# Substitutions in a minibinder against a TNase-like protein

The target was a TNase-like domain-containing protein from Gammaproteobacteria, possibly represented here by just one of its domains. The binding site combined loops with parts of neighbouring strands.

Target sequence: MFKTHPLNTLFLSLIVSTKACFGEESLPVFARVVSVYDGDTFRVDIESWPRFLGKDLPIRVKGVDTPEMKGKCLLERKKAREAKEYTTYFLKSSKTVTLSNLERGKFFRVLADVEVAGRNLSRELIERELGVPY

The binder was a 68-residue minibinder with three helices.

Starting sequence: SDYEEAYAKLMEKLKKMNGSPQVLKIIEEMLEAKLEDAPDEAAAEKIIKEFIKELEEEEKEKKEEKKD

A model of the two together, with the target as the first chain:
């Protein structure tokens, strides 16, 4: 049984009838990787953005939490290094990466879904046991 | 105020530069976060004017590339 709300009916109609429109509303942002901090955090340049906002921009990968590089135990630090190495490998497989579903994070970080060649970074990390769903 | 006029000018330039409403929203939120770090309104206004100057330089760079 669906609950119908007058204010939410427009959102439901938009979702159902937005085959063409959602593509424009959620257009991907293309970025060039500058550096990788750890398994779920890296920095990019977004040329399509104003330079003062898009240069050396920290990106946090949505949907995954990787071990901390400064963890208290040796095993955690080893897994963190492995996650960082994989993320570096993943991101360098193309000159540019695709960012979508952008949200503002703490300070000047941007949270994003990260894809290269149709592959999602958070999913790859979780499948390889280099991070956990978040 | 001079701050409000400068902010409106910056936002107008950003809107012309980027056509995606979702990207503009993120850009606006990031800009506001940078301005919140300013110690007062005069400092924030100075930051905005510097951003406008940088955007005008980027506009000049893009016009030179377009001639190719």
């Amino acid at each position: 049984m669906f609950k119908t709300h007058p204010l939410n009916t427009l959102f439901l109609s938009l979702i159902v009838s937005t085959k063409a429109c959602f593509g424009e509303e959620s257009l991907p942002v293309f970025a060039r990787v500058v550096s990788v901090y750890d398994g779920d955090t890296f920095r990019v340049d977004i040329e399509s953005w104003p330079r003062f906002l898009g240069k050396d921009l920290p990106i946090r990968v949505k949907g995954v939490d990787t071990p901390e590089m400064k963890g208290k135990c040796l095993l955690e630090r080893k897994k963190a290094r492995e996650a960082k190495e994989y993320t570096t490998y993943f991101l360098k497989s193309s000159k540019t990466v695709t960012l979508s579903n952008l949200e503002r994070g703490k300070f000047f970080r941007v949270l994003a879904d990260v894809e290269v060649a149709g592959r999602n970074l958070s999913r790859e990390l979780i499948e390889r046991e280099l991070g956990v769903p978040y | 105020s001079d701050y409000e006029e400068a902010y409106a000018k910056l936002m107008e330039k950003l809107k012309k530069m980027n056509g995606s409403p979702q990207v503009l929203k993120i850009i606006e939120e990031m800009l506001e976060a940078k301005l919140e770090d300013a110690p007062d309104e005069a400092a924030a206004e100075k930051i905005i004017k510097e951003f406008i100057k940088e955007l005008e330089e980027e506009e000049k760079e893009k016009k030179e590339e377009k001639k190719d």

The site included the target's loop from S48 to L53 and its residues L102, E103, R104, F108 and V110. Each variant was made from the best design so far, the current lead, and compared with it. Every structure and every gain, loss or tie below was computed, not measured.

## L14H

Given L14H, the model expected greatly diminished binding. The binder's L14, in helix 1, had rested against the target's P50. A polar histidine may have suited that nonpolar contact poorly, but the variant could not be placed reliably on the target, so its contacts were unknown.

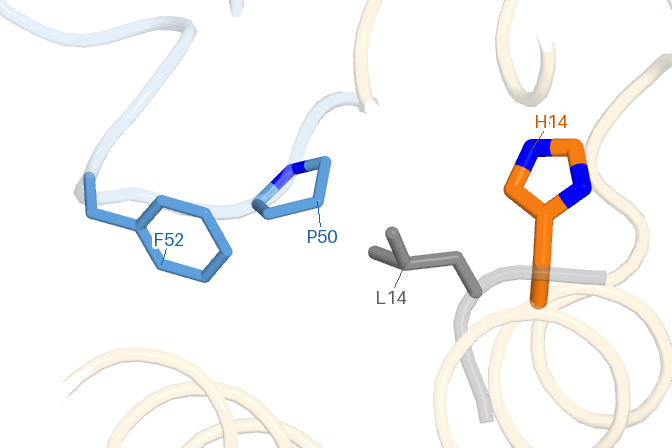
L14H near the target's P50 and F52, with the variant laid onto the earlier pose, the old side chain gray, the new one orange and target residues blue. Dashes in these pictures mark polar contacts in a single prediction; the description keeps to bonds found in a majority of the models.

## L14I + V23Y + E61Y

The L14I + V23Y + E61Y variant was predicted to bind far less tightly than the current lead. The original residues had met the target's P50, W49 and R51, respectively, the last through a salt bridge. Again, no trustworthy binding arrangement emerged. Crowding by tyrosine beside the target's W49 was one possible cause.

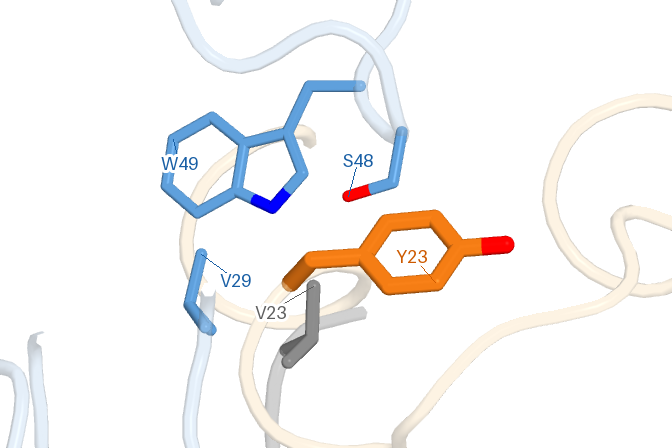
V23Y near the target's V29, S48 and W49, with the variant laid onto the earlier pose.

## I27M + L31I + F51H

With I27M + L31I + F51H, the modelled grip was much tighter than before. In helix 2, the binder's M27 kept the contacts with the target's W49 and L53, while I31 settled against the target's F52 and L53, which leucine had only grazed. In helix 3, the binder's H51 still met the target's F52.

Elsewhere, the binder's K34 left the target's L53, and its L55 left the target's F52. A closer hydrophobic fit plausibly outweighed these losses, though no substitution could take sole credit. This variant became the current lead.

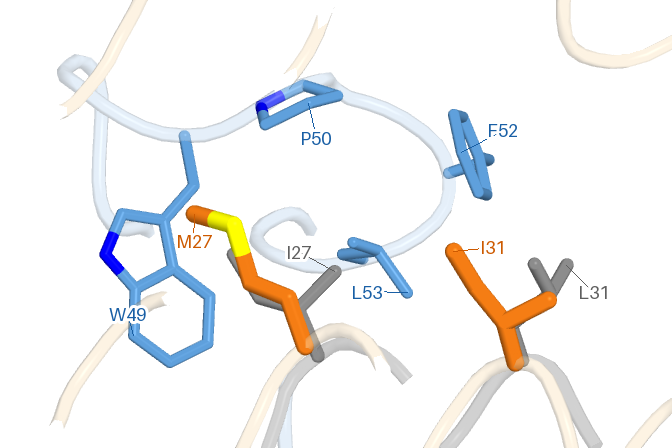
I27M and L31I with the target's W49, P50, F52 and L53.

## M30N + E54D + L55I

Predicted affinity for M30N + E54D + L55I fell far below the current lead's. The binder's M30, in helix 2, had lain against the target's W49 and L53; asparagine met F108 instead. In helix 3, D54 lost a faint contact with the target's F52, while I55 kept P50 and added F52. Withdrawing a long, nonpolar side chain from a hydrophobic patch seemed the likeliest cost.

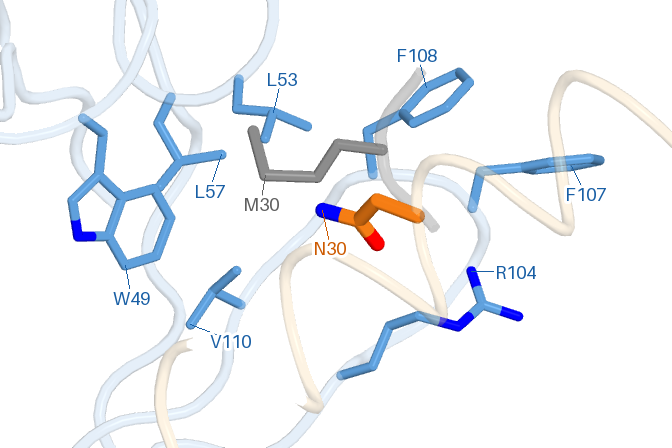
M30N among target residues including W49, L53 and F108.

## A33G

All told, the A33G variant was computed to bind about as well as the current lead. The binder's A33 had leaned on the target's F108, whereas glycine only brushed F108 and R104. The methyl group apparently contributed little, and the lead stayed unchanged.

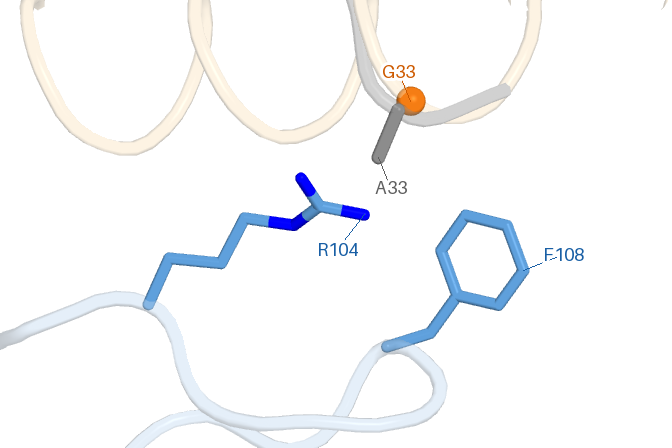
A33G beside the target's R104 and F108.

## E29R

Given E29R, the model expected essentially unaltered binding. Both side chains at this helix 2 position lay against the target's R104. Reversing the charge beside an arginine might have mattered, but the glutamate had formed no salt bridge, which may explain the tolerance.

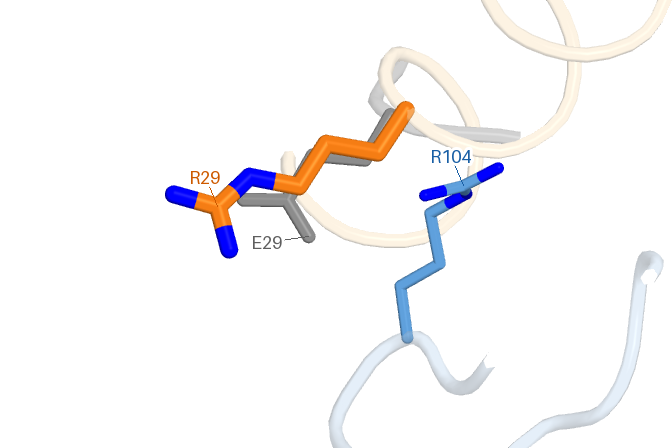
E29R beside the target's R104.

## G19Y

Taken alone, G19Y was predicted to tighten binding. The binder's G19, in the loop between helices 1 and 2, had made no lasting contact. Tyrosine reached the target's S48, W49 and P50 and formed a hydrogen bond to the S48 backbone. The binder's L55 also regained the target's F52.

Tyrosine pairs a broad ring with a polar hydroxyl, which probably suited a loop offering both nonpolar surface and exposed backbone. This variant became the current lead.

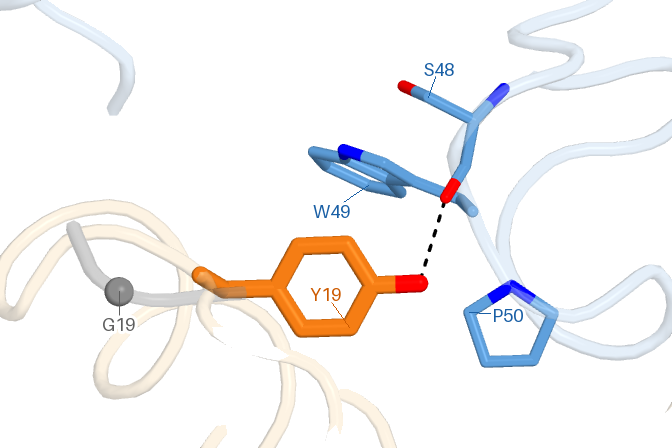
G19Y with the target's S48, W49 and P50.

## I26M + M27L + E29W

The modelled grip of I26M + M27L + E29W was looser than before. The binder's M26 added the target's W49 and V110 to the L102 and E103 that isoleucine had met. Its L27 kept the target's W49 and L53, and its W29 reached the target's F108 as well as R104. The contacts did not explain the decline: touching more of the target was not enough.

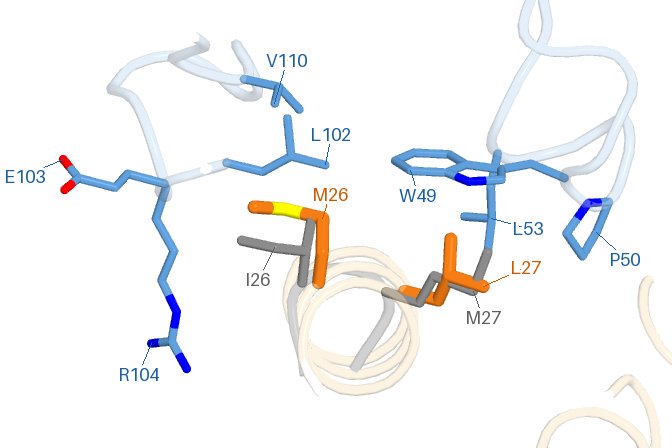
I26M and M27L among target residues including W49, L53, L102 and V110.

## E36R

Predicted affinity for E36R showed no real departure from the current lead. Neither glutamate nor arginine at this helix 2 position held onto the target, so the charge reversal presumably had little to act on.

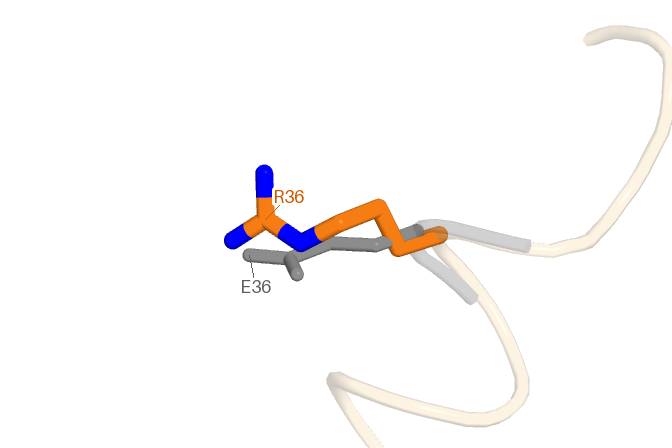
E36R, with no target residue close enough to be drawn.

## Q22K + A33G + A42E

Overall, Q22K + A33G + A42E made little difference to computed binding. The binder's Q22 had skimmed the target's E24 and E25, and lysine skimmed only E25. Glycine again loosened the contact with the target's F108, while binder position 42 stayed clear of the interface. The binder's M30 picked up the target's L57 without evident benefit.

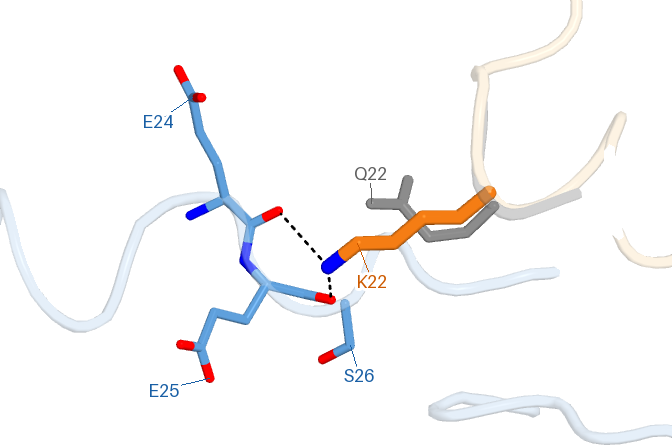
Q22K near the target's E24, E25 and S26.

## Y19L + E29P + H51R

Given Y19L + E29P + H51R, the model expected sharply diminished binding. The binder's L19 lost the hydrogen bond to the target's S48 and only grazed S48, W49 and P50. Its P29 and R51 kept their respective contacts with the target's R104 and F52, and its M27 gained the target's P50. Losing tyrosine probably hurt, but proline, which cannot donate a backbone hydrogen bond, may also have disturbed helix 2.

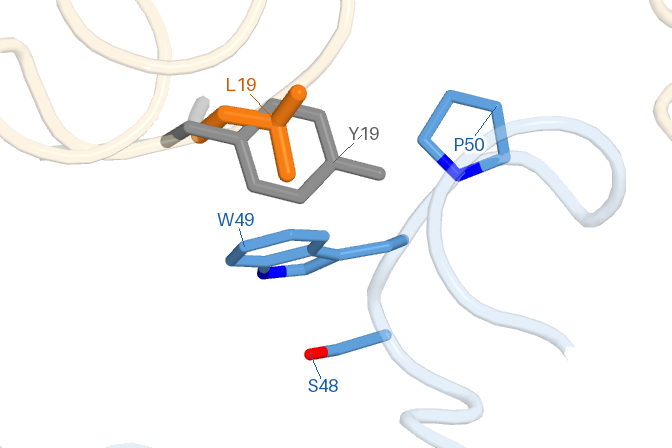
Y19L with the target's S48, W49 and P50.

## M27I + A33M + E61W

The M27I + A33M + E61W variant was predicted to bind much less tightly than the current lead. The binder's I27 kept the target's W49 and L53, its M33 spread from the target's F108 to R104 and F107, and its W61 gave up the salt bridge with the target's R51.

The binder's M30 also left the target's W49 for F108 and R109, while its K34 gained a hydrogen bond to the target's F52 backbone. The bulkier residue 33 may have shifted helix 2, although its effect was not isolated.

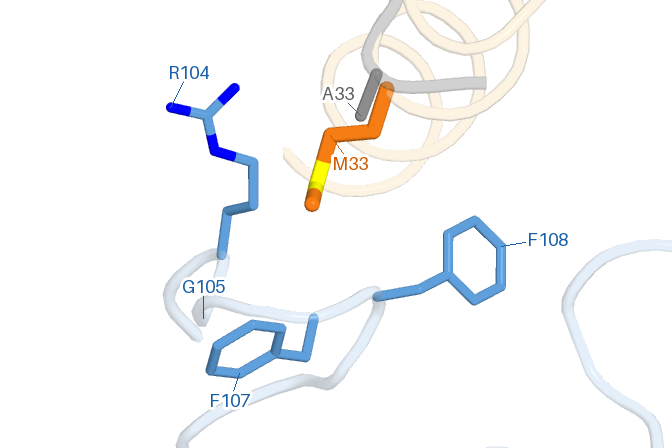
A33M with the target's R104, G105, F107 and F108.

## E29D

With E29D, the modelled grip was about the same as before. The shorter aspartate still met the target's R104, and the binder's Y19 lay less closely against the target's S48. Together with E29R, this suggested that neither charge nor length mattered much here.

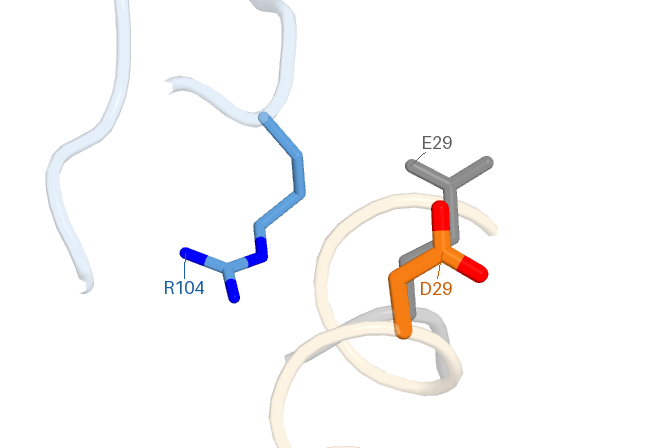
E29D beside the target's R104.

## L24R + K34Q + E58M

Predicted affinity for L24R + K34Q + E58M improved on the current lead. Binder position 24 remained out of contact. The binder's Q34 exchanged lysine's contact with the target's F108 for a hydrogen bond to the F52 backbone. In helix 3, the binder's M58 rested on the target's P50, whereas glutamate had lain along R51 and hydrogen-bonded to its backbone.

The binder's E54 took over that backbone bond and settled against the target's R51 and F52, while the binder's E61 lost its salt bridge. Nonpolar cover for the proline, combined with backbone hydrogen bonds, plausibly explained the shared gain. This variant became the current lead.

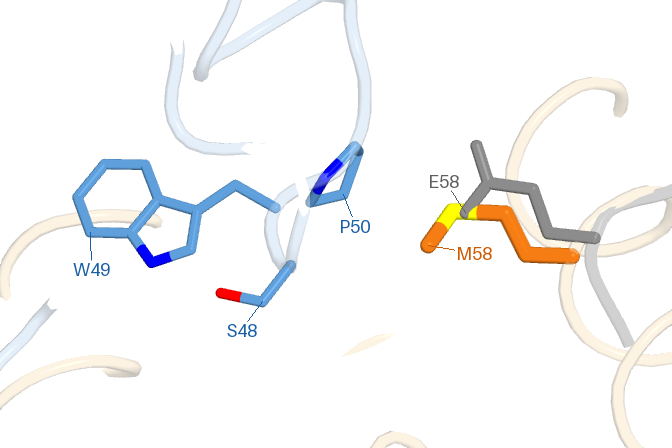
E58M with the target's S48, W49 and P50, with the old binder laid onto the new pose.

## I26Y + I31V + E57M

All told, I26Y + I31V + E57M was computed to bind far more weakly. The binder's Y26 met the target's W49, R104 and V110 instead of L102 and E103. Its smaller V31 kept the target's L53 but lost F52, and position 57 remained out of contact.

The binder's M27 gained the target's P50, but its M30 abandoned the target's W49, L53 and V110 for F108. The tyrosine may have crowded that methionine out, with valine further thinning the hydrophobic contact.

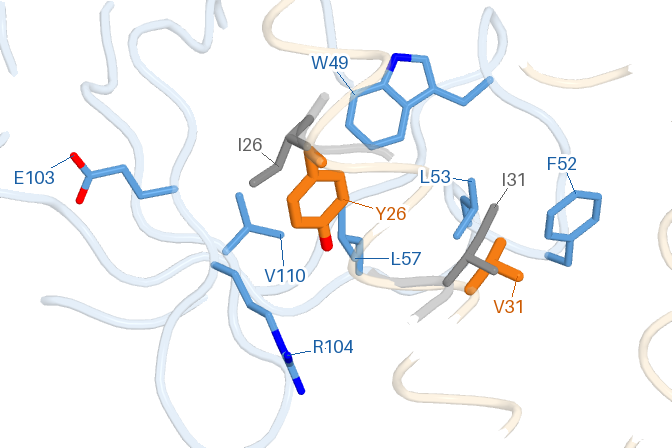
I26Y and I31V among target residues including W49, F52, L53 and V110.

## Y3K + I26L + E29D

Given Y3K + I26L + E29D, the model expected roughly unchanged binding. Binder position 3 stayed off the interface, and position 29 only brushed the target's R104, before and after. The binder's L26 kept the target's L102 and traded E103 for R104. Leucine, matching isoleucine in size and hydrophobicity, appeared an acceptable replacement.

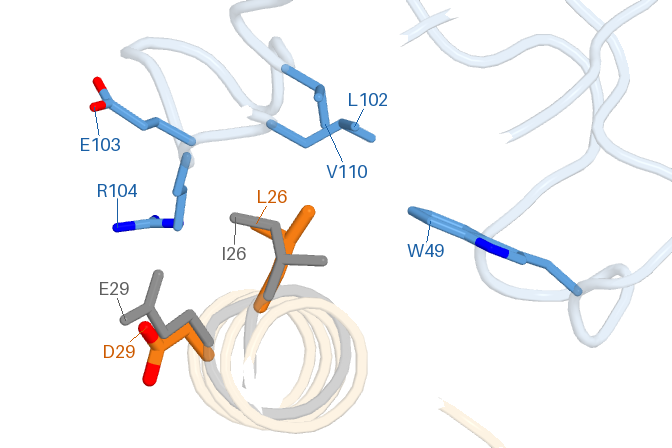
I26L and E29D among target residues including L102, E103 and R104.

## Q22K + V23I + K25H

The Q22K + V23I + K25H variant was predicted to bind about as tightly as the current lead. The binder's K22 formed a salt bridge with the target's E25, replacing glutamine's contact with S26. Its I23 kept the target's W49, position 25 stayed out of contact, and its I26 lost the target's E103. Salt bridges at an interface edge compete with water, which may explain the lack of gain.

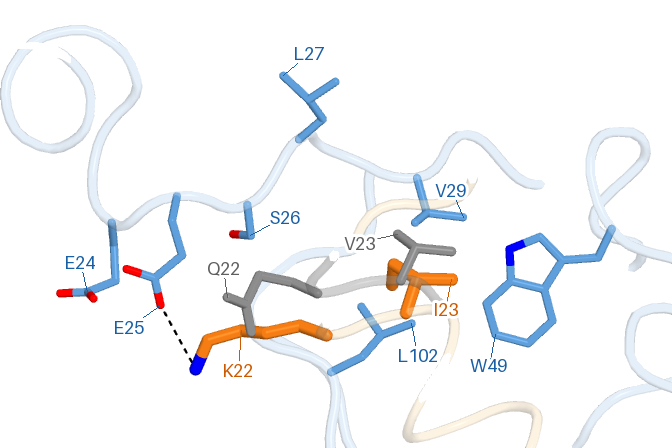
Q22K and V23I among target residues including E25, S26 and W49.

## E29D + A33G + K63E

With E29D + A33G + K63E, the modelled grip was scarcely different. The binder's D29 still skimmed the target's R104, its G33 eased away from the target's F108, and position 63 made no lasting contact. The binder's M30 lost the target's V110 but kept W49 and L53, apparently its more important partners.

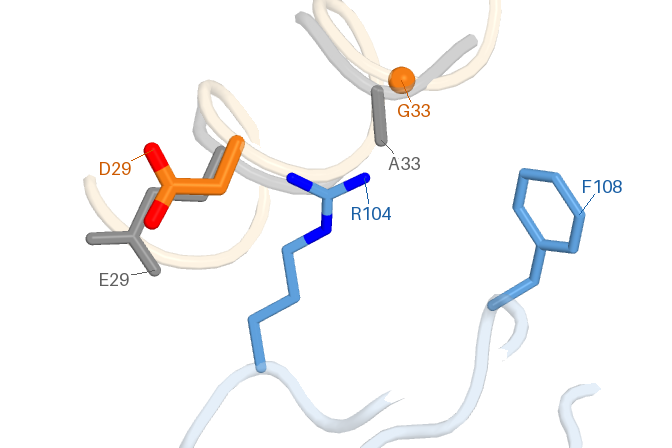
A33G and E29D beside the target's R104 and F108.

## I26N + E29D + D37W

Predicted affinity for I26N + E29D + D37W dropped steeply. The binder's N26 lost isoleucine's firm contact with the target's L102 and E103, merely grazing them and their neighbours. Its D29 moved against the target's R104, and its W37 added the target's F107 to an existing F108 contact. Since E29D had been neutral alone, the polar asparagine was a likely cause, though the bulky tryptophan could not be excluded.

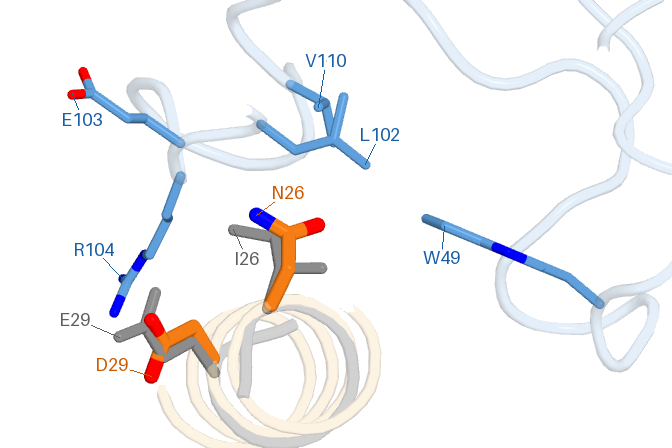
I26N and E29D among target residues including W49, L102, E103 and R104.

## The final design

The best design overall carried G19Y + L24R + I27M + L31I + K34Q + F51H + E58M. It was predicted to bind far better than the starting design, with a confidently modelled interface.

Final sequence: SDYEEAYAKLMEKLKKMNYSPQVRKIMEEMIEAQLEDAPDEAAAEKIIKEHIKELEEMEKEKKEEKKD

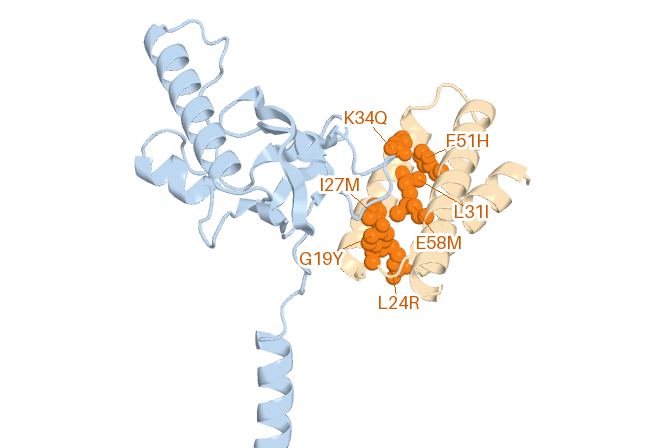
The final complex, with the target pale blue, the binder pale orange and side chains that differ from the start as orange spheres.

## What this target wants from a binder

The predictions favored close, largely hydrophobic coverage of the target's W49, P50, F52 and L53. Helix 2 supplied much of it through a small aliphatic residue at binder position 23, methionines at 27 and 30, and isoleucine at 31. Isoleucine or leucine suited binder position 26, beside the target's L102. From helix 3, the binder's H51 met the target's F52, while its L55 and M58 covered the target's P50.

The favored designs also hydrogen-bonded to this loop's backbone, with binder residues Y19, Q34 and E54 reaching the target's S48, F52 and R51, respectively. Only the tyrosine's benefit was shown in isolation.

The predictions argued against histidine at binder position 14 and, less conclusively because substitutions came together, against asparagine at 26 or 30, tyrosine at 23 or 26, proline within helix 2 and replacing Y19. Every variant that pulled the binder's M30 off the target's W49 fared much worse. Charge changes at the rim and extra bulk toward the target's F107 and F108 brought no predicted gain, so the predictions favored perfecting the fit around the target's S48 to L53 loop.